A nanobody against a Burkholderiaceae helix-turn-helix regulator

The target was a helix-turn-helix transcriptional regulator from Burkholderiaceae, possibly one domain of it.

Target sequence: MLLRKAFGLSVSSERKARNLTQAELAELANVHLSALSALERGLRPANMDTMETVSKALGVPLSILFRRAEDLLETNPSR

Starting nanobody, numbered sequentially along the chain: QVQLVESGGGLVQPGGSLRLSCAASRSISDDDYMGWYRQAPGKERESVASHFLGGRTKYADSVKGRFTISRDNAKNTVYLQMNSLKPEDTAVYYCTTVKYGVPDWSWGQGTQVTVSS

Predicted structure:
């Protein structure tokens, strides 16, 4: 699993825990829905500003989102 | 950053009702997100009710039809009306707010709700 995929899963998990759709989170963060969708799916590299903005809209420190992503990589080893 | 103070919690029998209040230290815009979350011992904090931009409300499946979020902007207060309470509703309830586009979440200290016979 790639780190960007694991990070996207971490974001998706935290969003769902808050009972938010992608559209609702995108609105809170003032980002395009397509950018949030691509971020959560790990389809391409996200820029640091987008990651920070989504982190703040979730109310979860970026360091915690990356820690969860790294935990996913450990429990889902390989590519 | 706005200060939020929850009140109205307590001990209630199953099937009872409570009304939680959340007083804000400053005016809250109609455009701010407002929400109620809860956390039971040993569990993660979960969303209970949300009041979105434009007045749309959303509820957790476990509370739909029983809980109602509302707001009184003149009093800078958000309410959670809780009817038909169940033991599984036992938790500390937190009020929260955030501005759209400039997300900086504010949380209250929480109020305990205990549903027990």
């Amino acid at each position: 699993m790639l780190l960007r995929k694991a990070f996207g899963l971490s974001v998706s998990s935290e969003r769902k825990a808050r009972n938010l759709t992608q559209a609702e989170l995108a609105e809170l963060a003032n980002v395009h829905l397509s950018a949030l969708s691509a971020l959560e799916r790990g389809l391409r590299p996200a820029n640091m500003d987008t990651m920070e903005t989504v982190s703040k809209a979730l109310g979860v420190p970026l360091s915690i989102l990356f820690r969860r992503a790294e935990d996913l990589l450990e429990t889902n080893p390989s590519r | 950053q706005v200060q939020l103070v929850e009140s109205g919690g307590g001990l209630v029998q199953p099937g009872g009702s409570l009304r939680l209040s959340c007083a804000a230290s400053r005016s809250i815009s109609d455009d701010d997100y407002m929400g109620w979350y809860r956390q039971a011992p040993g569990k993660e904090r979960e969303s209970v009710a949300s009041h979105f931009l434009g007045g749309r409300t959303k509820y957790a499946d476990s509370v739909k039809g029983r809980f109602t979020i509302s707001r009184d902007n003149a009093k800078n207060t958000v309410y959670l009306q809780m009817n038909s309470l169940k033991p599984e509703d036992t938790a500390v309830y937190y009020c929260t707010t955030v501005k759209y586009g400039v997300p900086d979440w504010s949380w209250g200290q929480g109020t305990q709700v205990t549903v027990s016979s």

Nothing was measured in a laboratory, and every structure and outcome here is a computed prediction.

The first variant carried Y59S in the binder's CDR2, where the tyrosine only grazed target N19. The swap was predicted to improve binding, and this became the running best. Serine made equally faint contact with N19, so the contacts did not explain the gain.

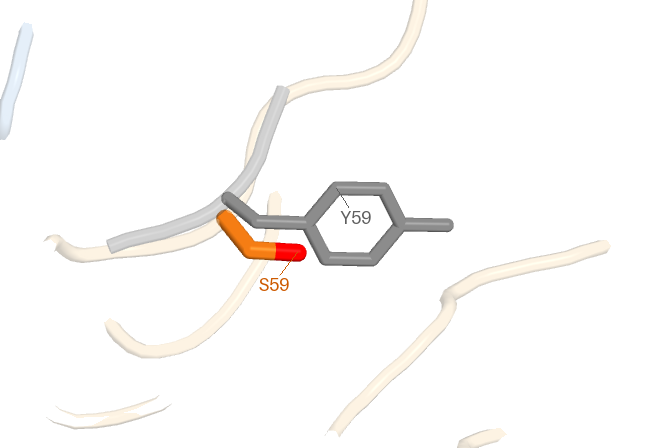
Y59S, with no target residue near enough to draw; in the close-ups, old side chains are gray, new ones orange and target residues blue. Here and below, any dashes link polar atoms that lie close in one sampled model; the text follows the consensus of the predictions, so the two can differ.

R56T replaced a CDR2 arginine that lay against target E24 and formed a salt bridge with it. With this swap present, the predicted hold loosened sharply, and arginine stayed. The variant could not be placed on the target with confidence. Threonine was probably too short to reach the carboxylate.

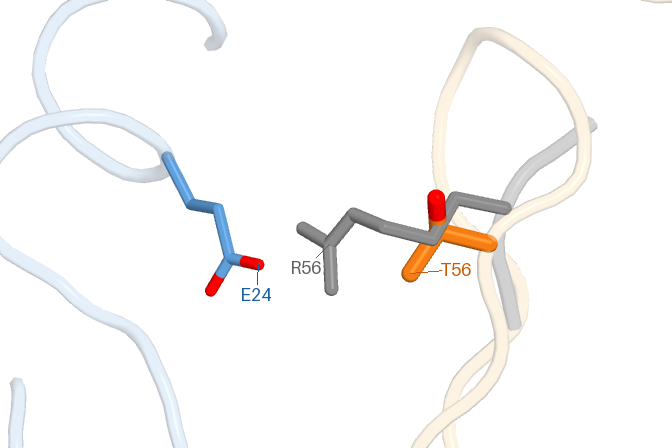
R56T with target E24.

S59T added a methyl group to the binder serine at the fringe of target N19. Its computed effect was neutral, and serine was retained. Threonine also just brushed N19, suggesting that the extra carbon had little to engage.

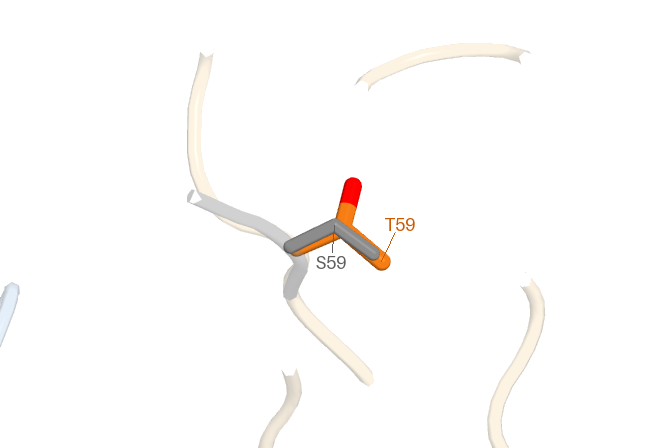
S59T, with no target residue near enough to draw.

G101T altered a CDR3 glycine whose backbone was hydrogen-bonded to the backbone of target L28. Binding was expected to be severely compromised, and the swap was dropped. No reliable binding arrangement emerged. Glycine permits close approach and unusual backbone angles, and a branched side chain may have denied the loop either.

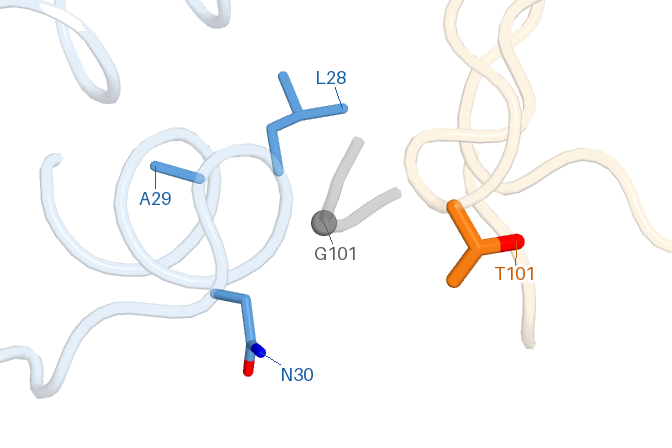
G101T laid onto the earlier design's pose, with target L28, A29 and N30.

Y100R exchanged the neighboring CDR3 tyrosine, which rested on target E27 and L28, for arginine. The modelled grip weakened, so tyrosine remained. The variant's position on the target was uncertain. A positive charge near E27 might seem attractive, but a flexible chain was probably a poor substitute for the ring over L28.

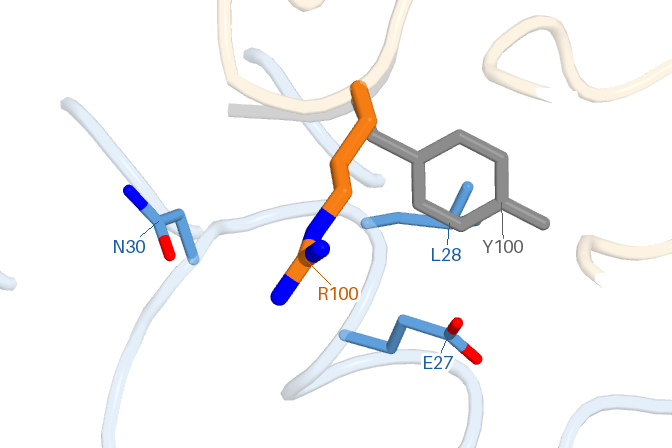
Y100R with target E27, L28 and N30.

S59N put an amide in place of the binder serine that skimmed target N19. The prediction was essentially unchanged, and the running best stood. Asparagine came no nearer to a firm contact, consistent with a peripheral position that tolerated several small polar residues.

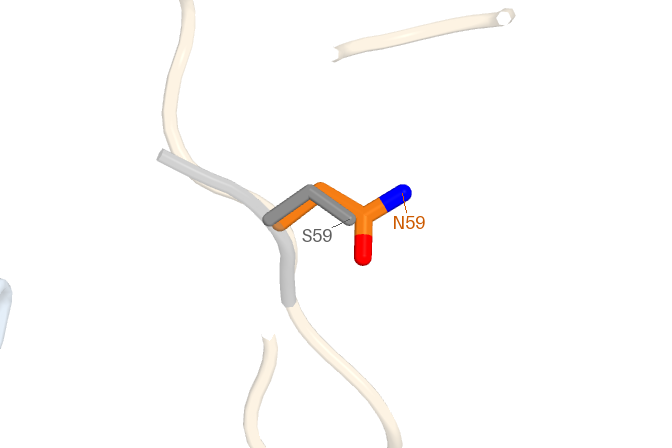
S59N, with no target residue near enough to draw.

V98M lengthened a CDR3 side chain that had only marginal contact with target L28. This was predicted to impair binding, and valine was kept. Methionine did pack against L28, so an added hydrophobic contact was no guarantee of improvement. Its flexibility, or the loss of valine's support for the loop, may have outweighed that contact.

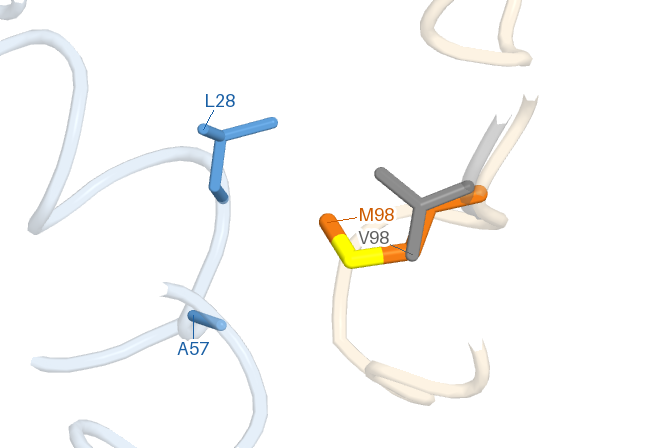
V98M with target L28 and A57.

D32Y changed a CDR1 aspartate that had no consistent contact with the target. With tyrosine there, the predicted hold tightened, and the variant became the running best, now Y59S/D32Y. Tyrosine made no lasting contact either, leaving the cause unclear. Removing a negative charge from a binder facing target E24 and E27 was one possibility, and a change in loop shape another.

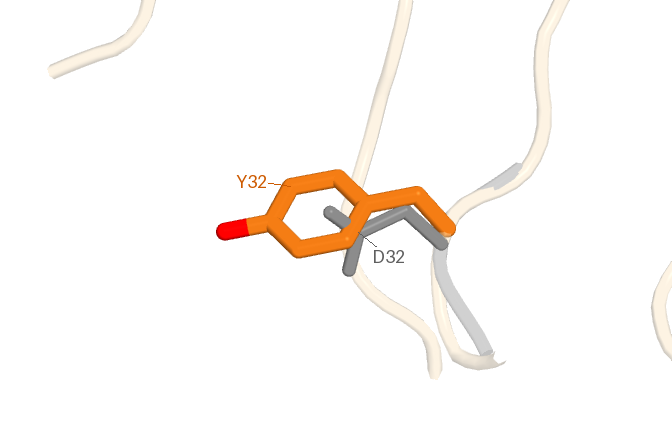
D32Y, with no target residue near enough to draw.

K58H replaced a CDR2 lysine that packed against target N19, donated a hydrogen bond to its backbone and formed a salt bridge with target E24. The computed effect was strongly unfavorable, and lysine stayed. No dependable pose was found. Histidine, shorter and mostly uncharged, probably could not serve both partners.

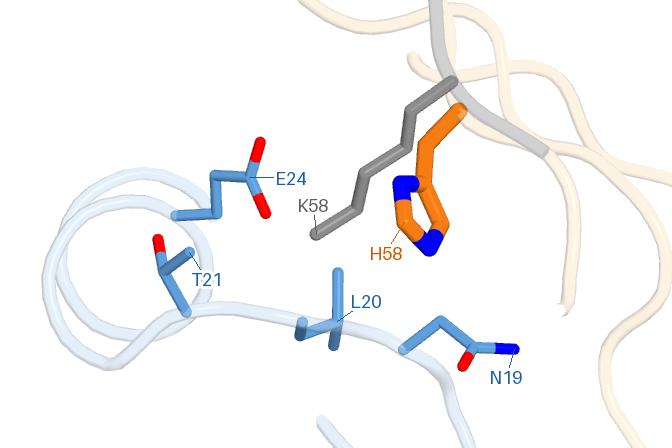
K58H with target N19, L20, T21 and E24.

Y100F removed only the hydroxyl from the binder tyrosine lying on target E27 and L28. Binding was expected to suffer greatly, and the swap was discarded. Phenylalanine still packed on both residues, so the contacts did not account for the loss. The hydroxyl appeared to matter, although no hydrogen bond from it to the target had been identified.

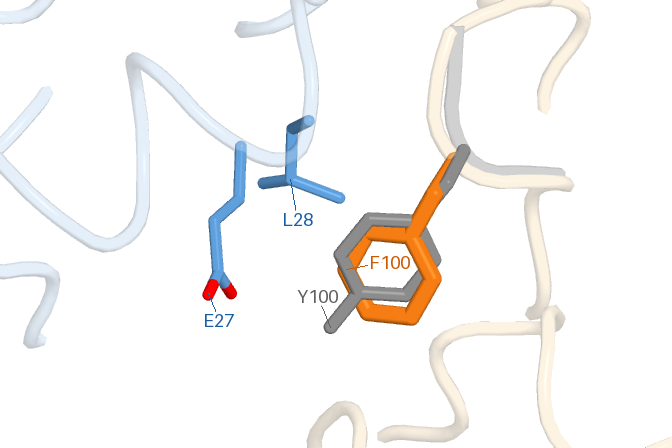
Y100F with target E27 and L28.

W105F shrank a CDR3 tryptophan that covered target A57 and G59 and hydrogen-bonded to the backbone of target K56 and A57. The modelled hold slackened greatly, and tryptophan was retained. The complex had no convincing arrangement. Phenylalanine lacks the indole NH, the likely donor to those backbone carbonyls.

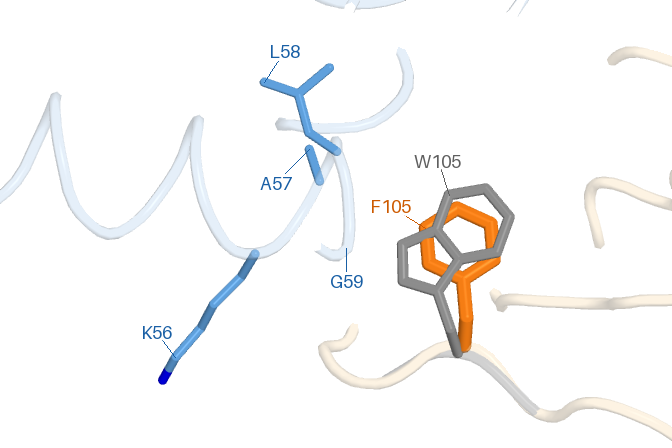
W105F laid onto the earlier design's pose, with target K56, A57, L58 and G59.

F52R put arginine in place of a CDR2 phenylalanine packed against target L20 and E24. The prediction was highly unfavorable, and the running best was unchanged. Arginine packed and formed a salt bridge with E24 and hydrogen-bonded to the target's N19 backbone, but lost contact with L20. Elsewhere, binder R56 gained a salt bridge to target E27, and the backbone of binder S59 gained a hydrogen bond to N19, while binder K58 lost its bond to the N19 backbone. The new polar links apparently could not repay the lost hydrophobic packing and the disturbance to K58.

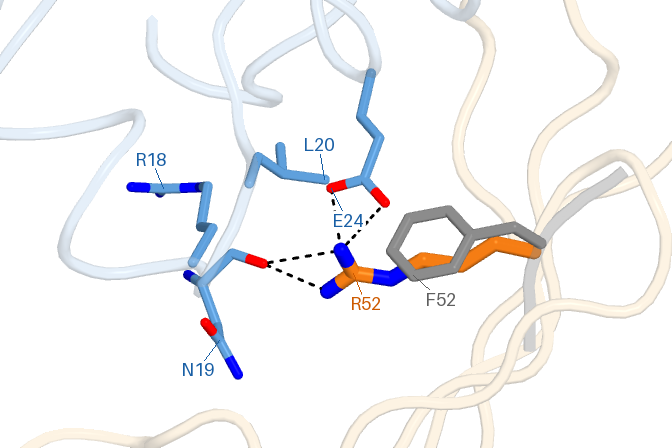
F52R with target R18, N19, L20 and E24.

L53R changed the next CDR2 residue, a leucine resting against target E27. Binding was predicted to improve, and the running best became Y59S/D32Y/L53R. Arginine preserved the packing and added a salt bridge to E27. It probably suited this site because its carbon chain could stand in for leucine while its charged tip met the carboxylate.

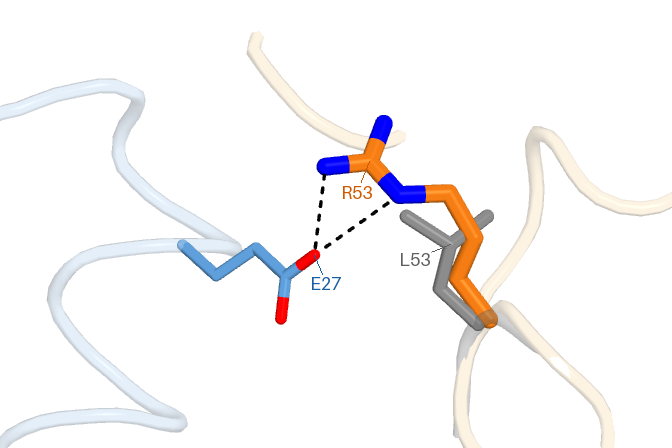
L53R with target E27.

R56H returned to the binder arginine that formed a salt bridge with target E24. The predicted grip held about steady, and arginine was kept. Histidine formed a hydrogen bond to E24 instead. Set beside the threonine result, this suggested that reaching E24 with a polar group mattered more than a full charge, although the newly added R53 may also have cushioned the change.

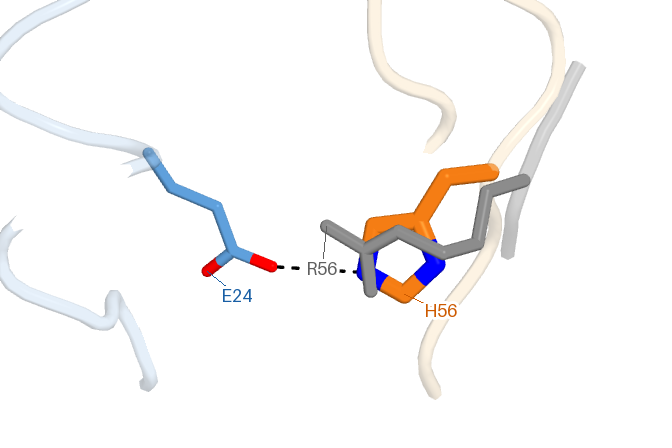
R56H with target E24.

S59N was tried on this newer running best, where binder S59 still only grazed target N19. The computed effect was again negligible, and serine remained. Asparagine's contact was just as tenuous, so the intervening swaps seemed to have given this position no new role.

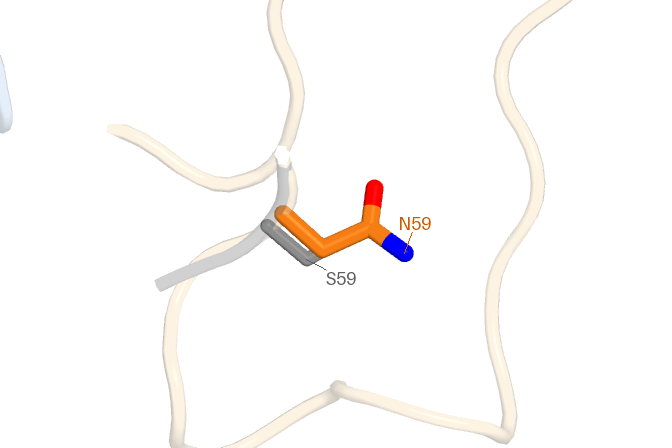
S59N, with no target residue near enough to draw.

W105F was also revisited, with the binder tryptophan still packed on target A57 and G59 and bonded to the target's K56 and A57 backbone. Binding was expected to weaken, though less drastically than before, and the swap was not adopted. This time phenylalanine could be placed, and it kept the packing but neither hydrogen bond. That supported the inference that the indole contributed a donor as well as a surface.

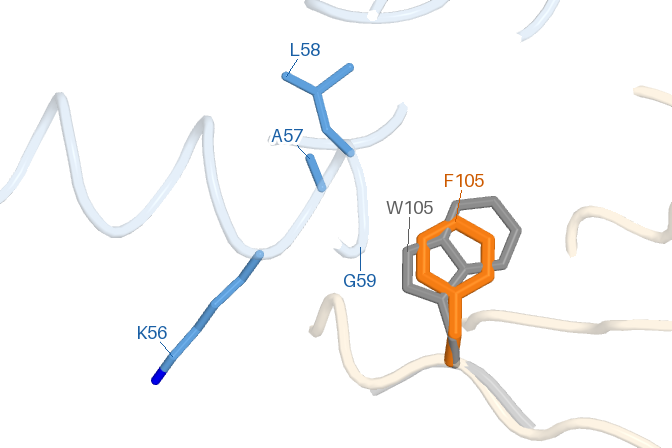
W105F with target K56, A57, L58 and G59.

Y100R likewise had a second trial, replacing the binder tyrosine over target E27 and L28. The modelled hold loosened dramatically, and tyrosine stayed. Arginine touched E27 without forming a salt bridge and lost L28, while binder R53 lost its packing on E27. The two arginines may have competed for one glutamate. Together with Y100F, this suggested that the site needed both the ring and its hydroxyl.

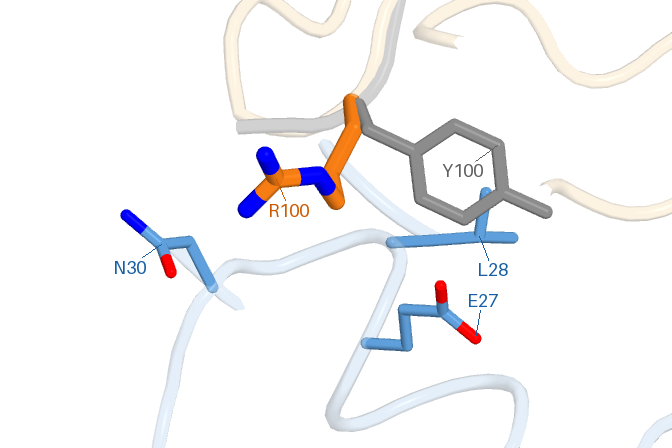
Y100R with target E27, L28 and N30.

R53I substituted isoleucine for the binder arginine that packed and paired with target E27. The computed effect was unfavorable, so arginine was retained. Isoleucine kept the packing without the salt bridge, much as the original leucine had. Both comparisons pointed to charge as arginine's advantage.

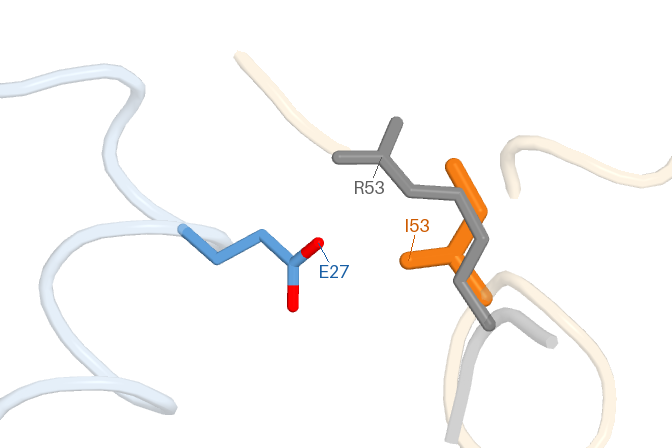
R53I with target E27.

F52N put a small amide in place of the binder ring on target L20 and E24. Binding was predicted to be badly compromised, and phenylalanine remained. Asparagine hydrogen-bonded to E24 but packed on neither residue, while binder W105 picked up contact with target L58. As with F52R, a polar link to E24 seemed unable to replace the covering of L20.

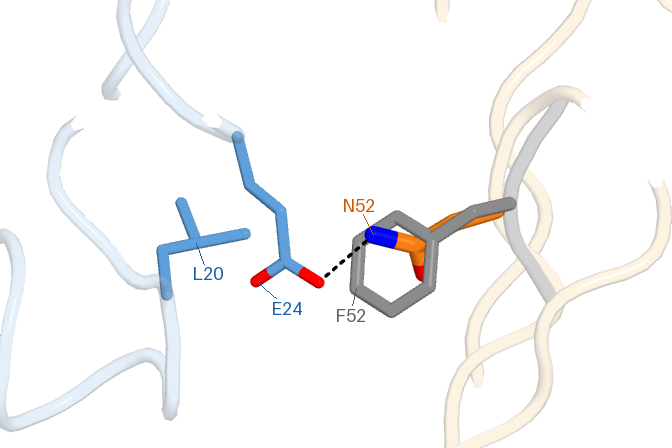
F52N with target L20 and E24.

The best design overall was Y59S/D32Y/L53R. It was predicted to bind far better than the starting nanobody, with moderate confidence in the modelled interface. Of its three swaps, only L53R had an evident explanation in the contacts.

Final sequence: QVQLVESGGGLVQPGGSLRLSCAASRSISDDYYMGWYRQAPGKERESVASHFRGGRTKSADSVKGRFTISRDNAKNTVYLQMNSLKPEDTAVYYCTTVKYGVPDWSWGQGTQVTVSS

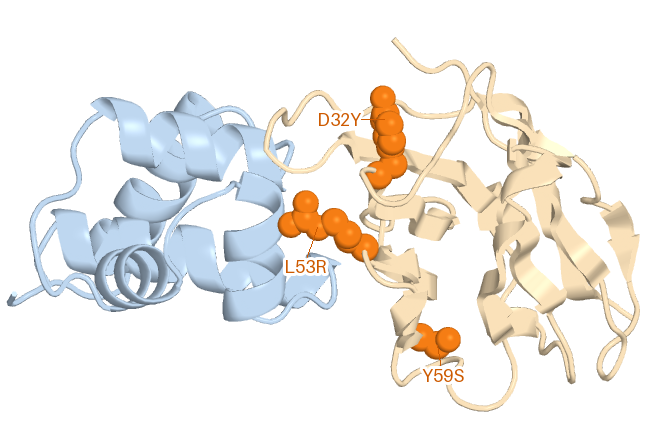
The whole final complex, with the target pale blue, the binder pale orange and side chains differing from the start shown as orange spheres.

The predictions favored a binder that covered the target's leucines with aromatic rings and met its helical glutamates with long basic side chains. In CDR2, this meant F52 over target L20, R53 paired with target E27, and K58 linking target E24 to the N19 backbone. Binder position 56 accepted arginine or histidine as a partner for E24. In CDR3, they favored Y100 with its hydroxyl over target E27 and L28, G101 against the L28 backbone, and W105 bonded to the backbone of target K56 and A57. Binder Y33 on target L28, Y37 and S47 on target R18, and P103 on target K56 and A57 completed the interface but were never varied. Outside the main contacts, tyrosine was preferred to aspartate at binder position 32, and a small polar residue to tyrosine at 59.

The swaps to avoid, by these predictions, were those that traded an interface ring for a polar side chain, stripped the hydroxyl from Y100 or the indole from W105, shortened K58, put threonine at 56, or enlarged V98 or G101. Added positive charge was favored where it preserved the existing packing, and disfavored where it displaced a ring from a target leucine.